A nanobody against ribosomal protein uS9

We begin with a nanobody of 118 residues that has no well-defined position on its target, the small ribosomal subunit protein uS9. Every structure and binding outcome we discuss is a computer prediction, and none has been measured in the laboratory.

Here is the target: MKEVIDTVGRRKTSVARVFMSPGKGKIVVNKLPVEEYFKDEFKRSQALKPLAVAEKQNDFDITINVKGGGLTGQSGAVSLAIARALVEFDESIRAALRPDRLLTRDPRMVERKKYGKKKARKSFQFSKR

And here is the starting binder: QVQLVETGGGLVQAGGSLRLSCATSGFTYRYYVEGWYRQAPGKERELVASIFFDGDIKYADSVKGRFTISRDNAKNTISLEMNSLKPDDTAVYYCNIRDILNPGDNNWGQGTQVTVSS

The predicted pose of the binder on its target:
């Protein structure tokens, strides 16, 4: 009898699907141990951050399928999917997890870069050099 | 071995302030979360505030605007400045550090009592 929580997280063009069940902290990403898939310790720490926040680092085994984008976007997608799985497991965890607010603290800067090849002072700034 | 030493607890009147400090030593993790937790008699331990290696900070809703967590990386200490204290803040306050990458390293101090009288 297995409880498996199935959630999805998206970041930029990356999509992560998380299957979380009771366990001892084993995490697999695209059929690889998480430390082999996310070899960069910083990106791996960002992906796993919700487990540390929720104090659930040793409580679940997690299987993750992720695709699209680069590893930075994928680590964010994984983080969001895990956070959603934790909230589905225990709604009281939601208060401790605020990945959308933290991750989107500066969406206007990203939006300006995507839209604003001519943001107000871009070519103006270069001419001042 | 990781060591955590809390200081700064005590008795204070409602509306008052206290500053807790936690000195940490003996850990080598680069990707960690440190925090203050509290446990009142008959209640479960709850997060008060946490600070991540990258500077992200989280607060419990009950303390937002009144408490401030900060970290001094040179001294390996974290502090909790507690203002506008209420009797409901009475608890034993614990310092904690966890390794994000290698679960199972979850370390607690002995705790320091904070008592807020009306």
């Amino acid at each position: 009898m297995k409880e498996v929580i199935d959630t999805v997280g998206r970041r930029k063009t990356s999509v992560a699907r998380v299957f979380m069940s009771p366990g001892k902290g084993k995490i697999v990403v695209n059929k690889l141990p998480v430390e082999e898939y996310f070899k960069d310790e910083f990106k791996r720490s960002q992906a796993l951050k919700p487990l540390a926040v929720a104090e659930k680092q040793n409580d679940f085994d997690i299987t993750i399928n992720v695709k699209g984008g680069g590893l930075t976007g994928q680590s964010g997608a994984v983080s969001l999917a895990i956070a959603r799985a934790l909230v589905e497991f225990d709604e009281s965890i939601r208060a401790a997890l605020r990945p959308d607010r933290l991750l989107t603290r500066d969406p206007r800067m990203v939006e300006r870069k995507k839209y604003g090849k001519k943001k107000a002072r871009k070519s103006f700034q270069f001419s001042k050099r | 071995q990781v060591q955590l030493v809390e200081t700064g607890g005590g008795l204070v009147q409602a509306g008052g302030s206290l500053r807790l400090s936690c000195a940490t030593s003996g850990f080598t993790y680069r990707y960690y979360v440190e925090g203050w937790y509290r446990q009142a008699p008959g209640k479960e331990r709850e997060l008060v505030a946490s600070i991540f290696f990258d500077g992200d900070i989280k607060y419990a809703d009950s303390v937002k605007g009144r408490f401030t967590i900060s970290r001094d990386n040179a001294k390996n200490t974290i502090s909790l400045e507690m203002n506008s204290l209420k009797p409901d803040d009475t608890a034993v306050y614990y310092c904690n550090i966890r390794d994000i990458l290698n679960p199972g390293d979850n370390n607690w101090g002995q705790g320091t009592q904070v008592t807020v009288s009306s």

Residues are numbered sequentially along each chain, not by an antibody scheme. Each design is made from the best one so far, which we call the parent.

1. We open with K58Q in the binder's CDR2 loop and I100T in CDR3, removing a positive charge and making a hydrophobic side chain smaller and more polar. Neither old residue has a contact we can trust. With these mutations, the binder is predicted to bind the target less readily. Its placement remains uncertain, so contacts cannot tell us why, and we keep the parent.

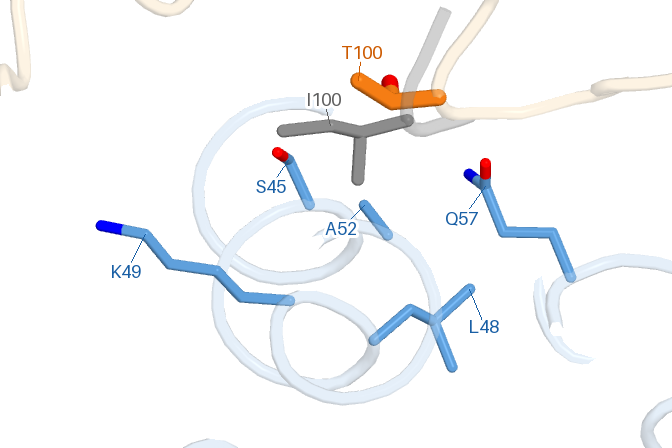
Binder mutation I100T beside target S45, L48, K49, A52 and Q57, with the old side chain in gray, the new one in orange and target residues in blue. Dashes in these pictures mark polar contacts in a single prediction; a bond that most other predictions lack is treated as absent in the text.

2. Y31F takes a hydroxyl off a CDR1 ring, while D56S removes a negative charge from CDR2, both at positions without established partners. Predicted affinity declines from that of the parent. No reliable pose emerges, and we cannot say which mutation is responsible. Both are dropped.

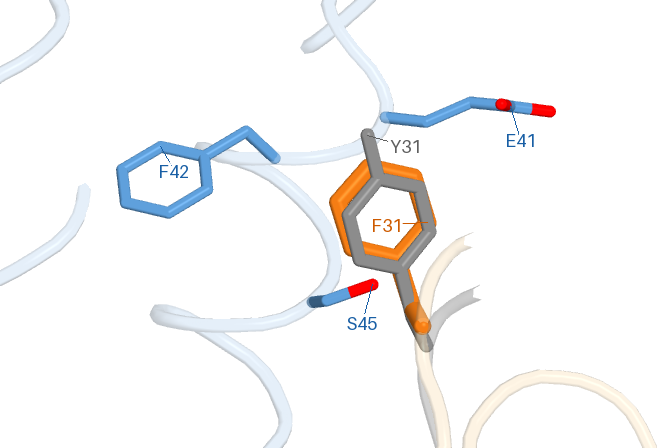
Binder mutation Y31F with target E41, F42 and S45.

3. In CDR3, L101W brings in a large aromatic ring and G104A restricts a flexible backbone, again with no dependable contacts beforehand. Modelled against the target, this design shows a loss in affinity. It finds no definite position that might explain the loss, and the parent stays.

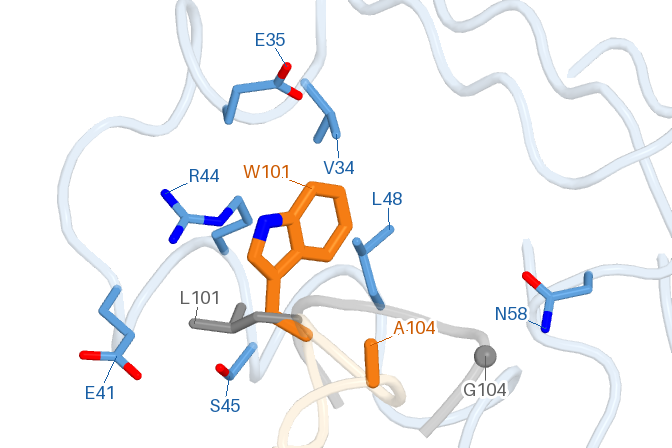
Binder mutations L101W and G104A among target residues including E41, R44, S45, L48 and N58.

4. V33P puts a proline into CDR1, and P103M takes one out of CDR3. What the old residues touch is unknown. This design's predicted affinity decreases. Either mutation could reshape its loop, but with the pose unresolved that is only a guess. We keep neither.

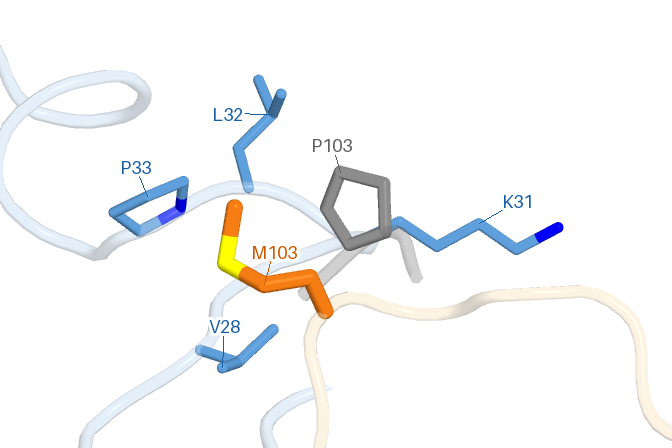
Binder mutation P103M near target V28, K31, L32 and P33, with the parent laid onto the new pose.

5. L101R, on its own, replaces a CDR3 leucine that has no assigned partner with a long, positively charged side chain. The binder is now expected to bind less readily, and its position is still unclear. Since tryptophan here was also part of a weaker design, leucine may suit the site better than larger residues do. The leucine stays.

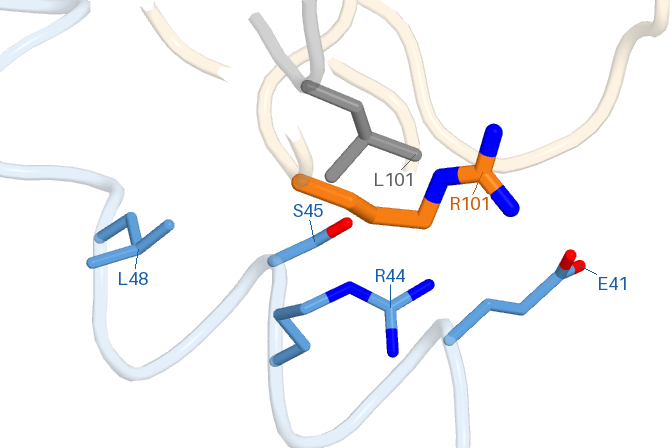
Binder mutation L101R with target E41, R44, S45 and L48.

6. Y31L exchanges the CDR1 tyrosine, whose contacts are undefined, for a branched hydrocarbon. Computed affinity falls below the parent's. We have no trustworthy pose to inspect, though leucine and the earlier phenylalanine both lack the hydroxyl, a hint that this group may matter. We retain the tyrosine.

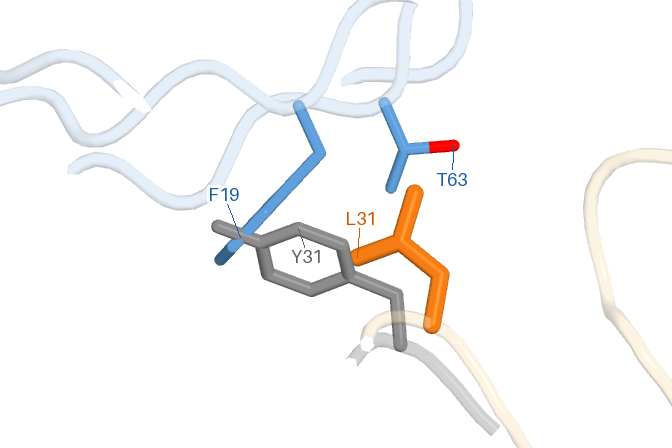
Binder mutation Y31L near target F19 and T63, with the parent laid onto the new pose.

7. R30T removes a positive charge from CDR1, and F53Y adds a hydroxyl to a CDR2 ring. Neither old residue has a settled place on the target. This design shows a large gain in predicted affinity. We now have a well-defined pose, in which binder Y53 hydrogen bonds to target S45 and Q46, while binder T30 makes no lasting contact. The hydroxyl may help seat the loop, or losing arginine may ease the approach to a basic protein, and we cannot separate the two. This design becomes the parent.

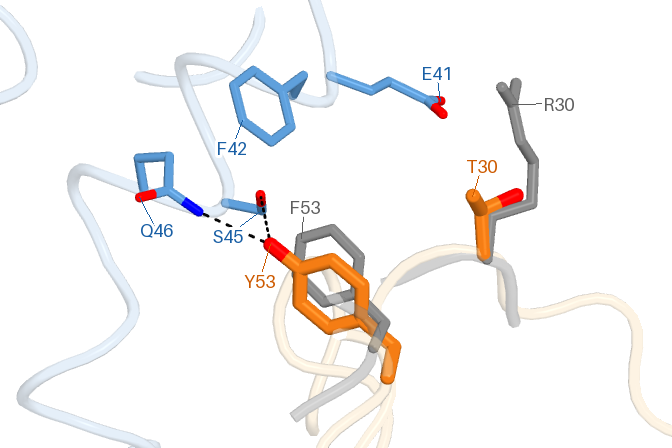
Binder mutations F53Y and R30T with target E41, F42, S45 and Q46.

8. K58N shortens and neutralizes a CDR2 lysine that grazes target V53 and A96. With it comes G104S, at a CDR3 glycine in light contact with target N58. Modelled affinity decreases sharply. The binder loses its defined pose, so even lightly touching residues can matter. Perhaps the lysine's reach or the glycine's backbone freedom is needed. Both mutations are discarded.

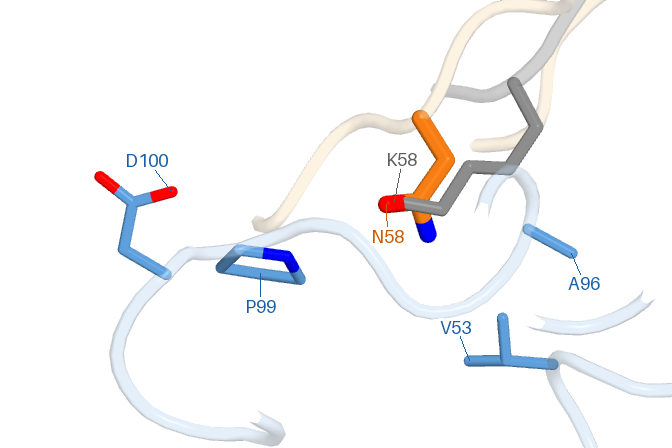
Binder mutation K58N with target V53, A96, P99 and D100.

9. N102K puts a positive charge in CDR3, where the asparagine has no consistent contact with the target. The binder is now predicted to bind more readily. The lysine finds no steady partner either, but the pose shifts. Binder Y53 gives up its hydrogen bonds to target S45 and Q46 to rest against P107, and binder Y31 loses a hydrogen bond to the backbone of target F42. Meanwhile, binder D54 gains both packing and a hydrogen bond with target T104. The benefit therefore seems indirect, and we carry N102K forward.

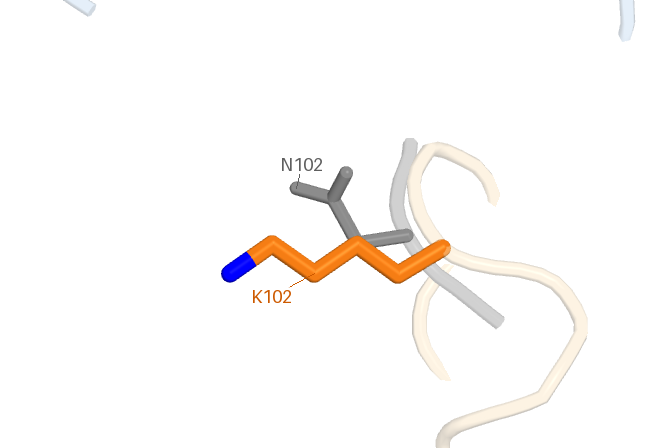
Binder mutation N102K, with the parent laid onto the new pose and no target residue near enough to draw.

10. T30E adds a negative charge at a position with no regular target contact. D56Q removes one from a residue that forms salt bridges with target K49 and R101 and also leans on R101. Predicted affinity drops far below the parent's. Binder Q56 only brushes target K49 and D100, and binder E30 lies close to the like charge of target E41. The pose moves, giving up the contacts with target T104 and P107 just gained, while forming others with Q46, D100 and N58. Lost salt bridges and added repulsion could both contribute. The parent stands.

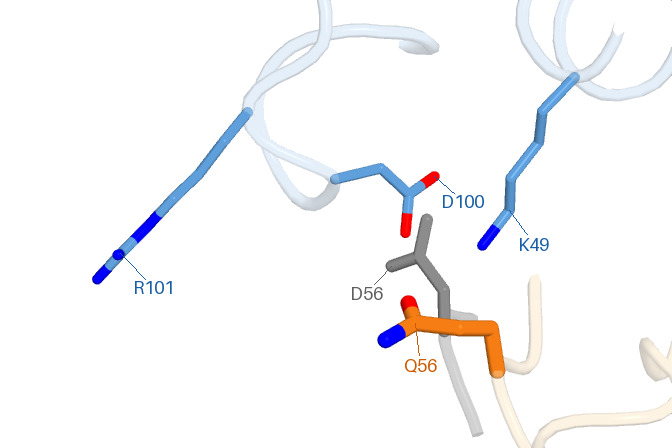
Binder mutation D56Q with target K49, D100 and R101.

11. T30K places a positive charge at that same unengaged position. D54G deletes a side chain that pairs with target K49 in a salt bridge and both touches and hydrogen bonds to T104. The result is a large loss in computed affinity, with no reliable pose left. Removing the aspartate is a plausible cause, although the new lysine may share the blame. We keep neither.

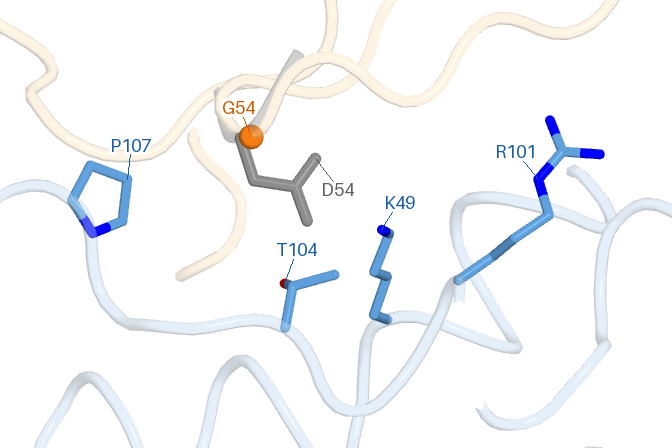
Binder mutation D54G, laid onto the parent's pose, with target K49, R101, T104 and P107.

12. T28V swaps a hydroxyl for a methyl group in CDR1, where the threonine has no persistent partner. Predicted affinity is roughly maintained. The valine just reaches target Y115 and K118. Elsewhere, binder I100 gains a backbone hydrogen bond to target Q57 but stops packing against S45 and K49, and binder P103 loses its backbone hydrogen bond to target N58. These changes may cancel out, and we stay with the parent.

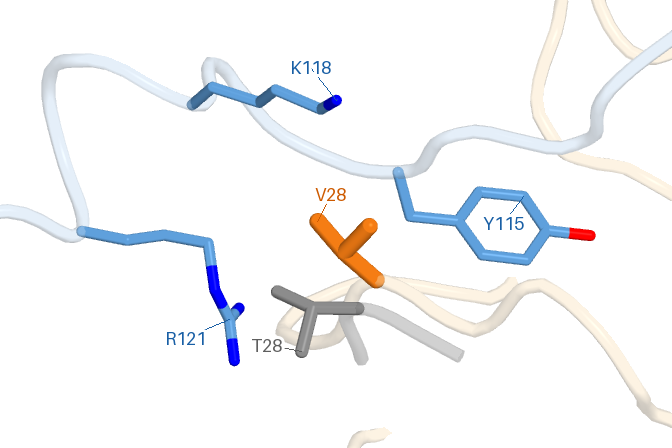
Binder mutation T28V near target Y115, K118 and R121, with the parent laid onto the new pose.

13. I57Y enlarges a CDR2 residue whose backbone hydrogen bonds to target R101. The binder is now expected to bind far less readily. The tyrosine holds no steady contact, and as the pose shifts, binder Y53 leaves target P107 and binder D54 leaves target T104. The bulky ring probably disturbs how CDR2 sits, which would explain how a side-chain change can cost a backbone bond. Isoleucine stays.

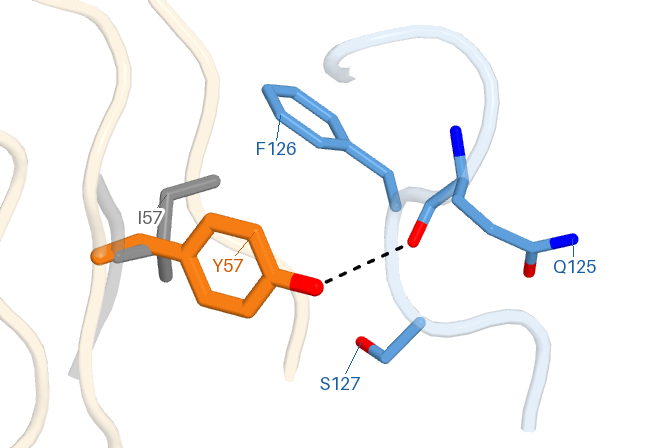
Binder mutation I57Y near target Q125, F126 and S127, with the parent laid onto the new pose.

14. T30V makes the unengaged CDR1 threonine nonpolar, and Y53W enlarges the ring that rests on target P107. Predicted affinity improves over the parent's. Binder W53 lies against target S45 and K49 as well as P107, and binder V30 skims target P107 and R108. There is some cost in CDR3, where I100 leaves target K49 and P103 loses its packing with target Q57 and its backbone hydrogen bond to N58. The broader ring plausibly outweighs this, though valine may help too. Both mutations go forward.

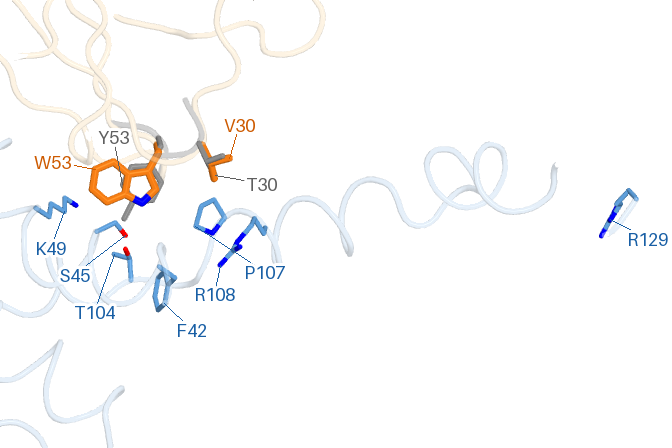
Binder mutations Y53W and T30V among target residues including S45, K49, P107 and R108.

15. Y31F alters a tyrosine that nestles against target E41, F42, S45 and P107 and hydrogen bonds to D106 and R108. D54N neutralizes the aspartate that engages target K49 and T104. Modelled against the target, this design suffers a large loss in affinity, and its pose becomes uncertain. Both mutations nearly preserve shape, so the missing hydroxyl, the missing charge or both are the likely cause, consistent with the earlier designs at these positions. We keep the parent.

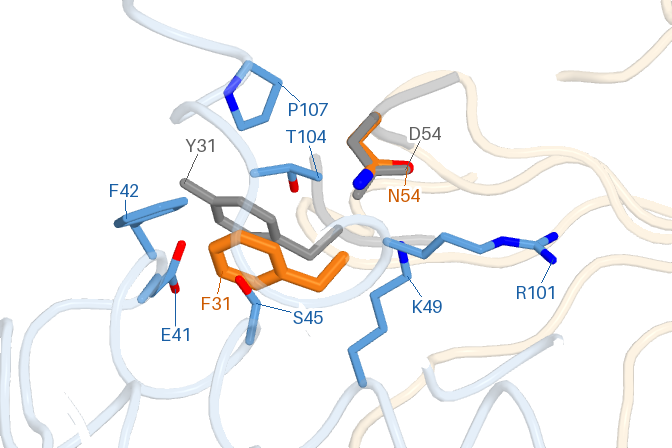
Binder mutations Y31F and D54N, laid onto the parent's pose, among target residues including E41, F42, K49, T104 and P107.

The best design overall is design 14, which differs from the start by R30V, F53W and N102K. It is predicted to bind far better than the starting nanobody, through a confidently modelled interface.

Here is its sequence: QVQLVETGGGLVQAGGSLRLSCATSGFTYVYYVEGWYRQAPGKERELVASIFWDGDIKYADSVKGRFTISRDNAKNTISLEMNSLKPDDTAVYYCNIRDILKPGDNNWGQGTQVTVSS

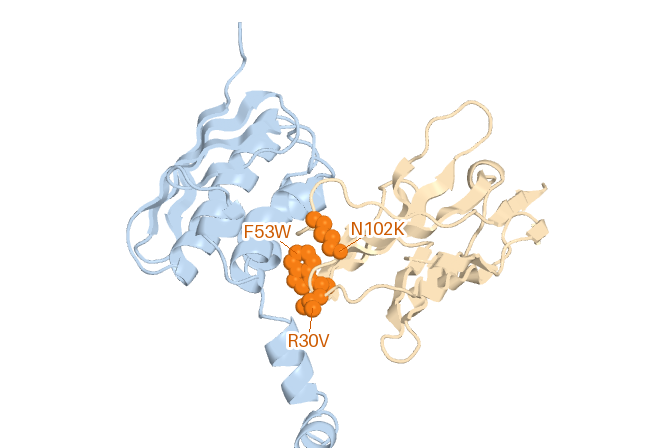
The whole final complex, with the target in pale blue, the binder in pale orange and the side chains changed from the start as orange spheres.

So what does this target want from a binder? The predictions favor an acidic, aromatic CDR2. Binder D54 and D56 both pair with target K49, and D56 also reaches target R101. Beside them, binder F52 covers target K49, A52 and V53, while a broad ring at binder position 53 spans target S45, K49 and P107. In CDR1 they favor tyrosine at 31, offering both packing and hydrogen bonds, and a small neutral residue at 30, although that position was never changed alone.

In CDR3, the modelled interface uses hydrophobic I100 and L101 against the target helix that includes E41 through A52, with lysine favored at 102 despite having no steady partner. Binder R98 hydrogen bonds to target Q57 and the A52 backbone, and framework Y37 and L47 meet target E55, though none of these was varied.

The predictions argue against arginine at binder position 101, leucine at 31 and a bulky ring at 57. With less certainty, because the mutations came in pairs, they also discourage neutralizing D54 or D56, removing the Y31 hydroxyl, putting a charge at 30, or replacing K58 and G104, which hydrogen bond to the target's V53 backbone and to its N58, respectively.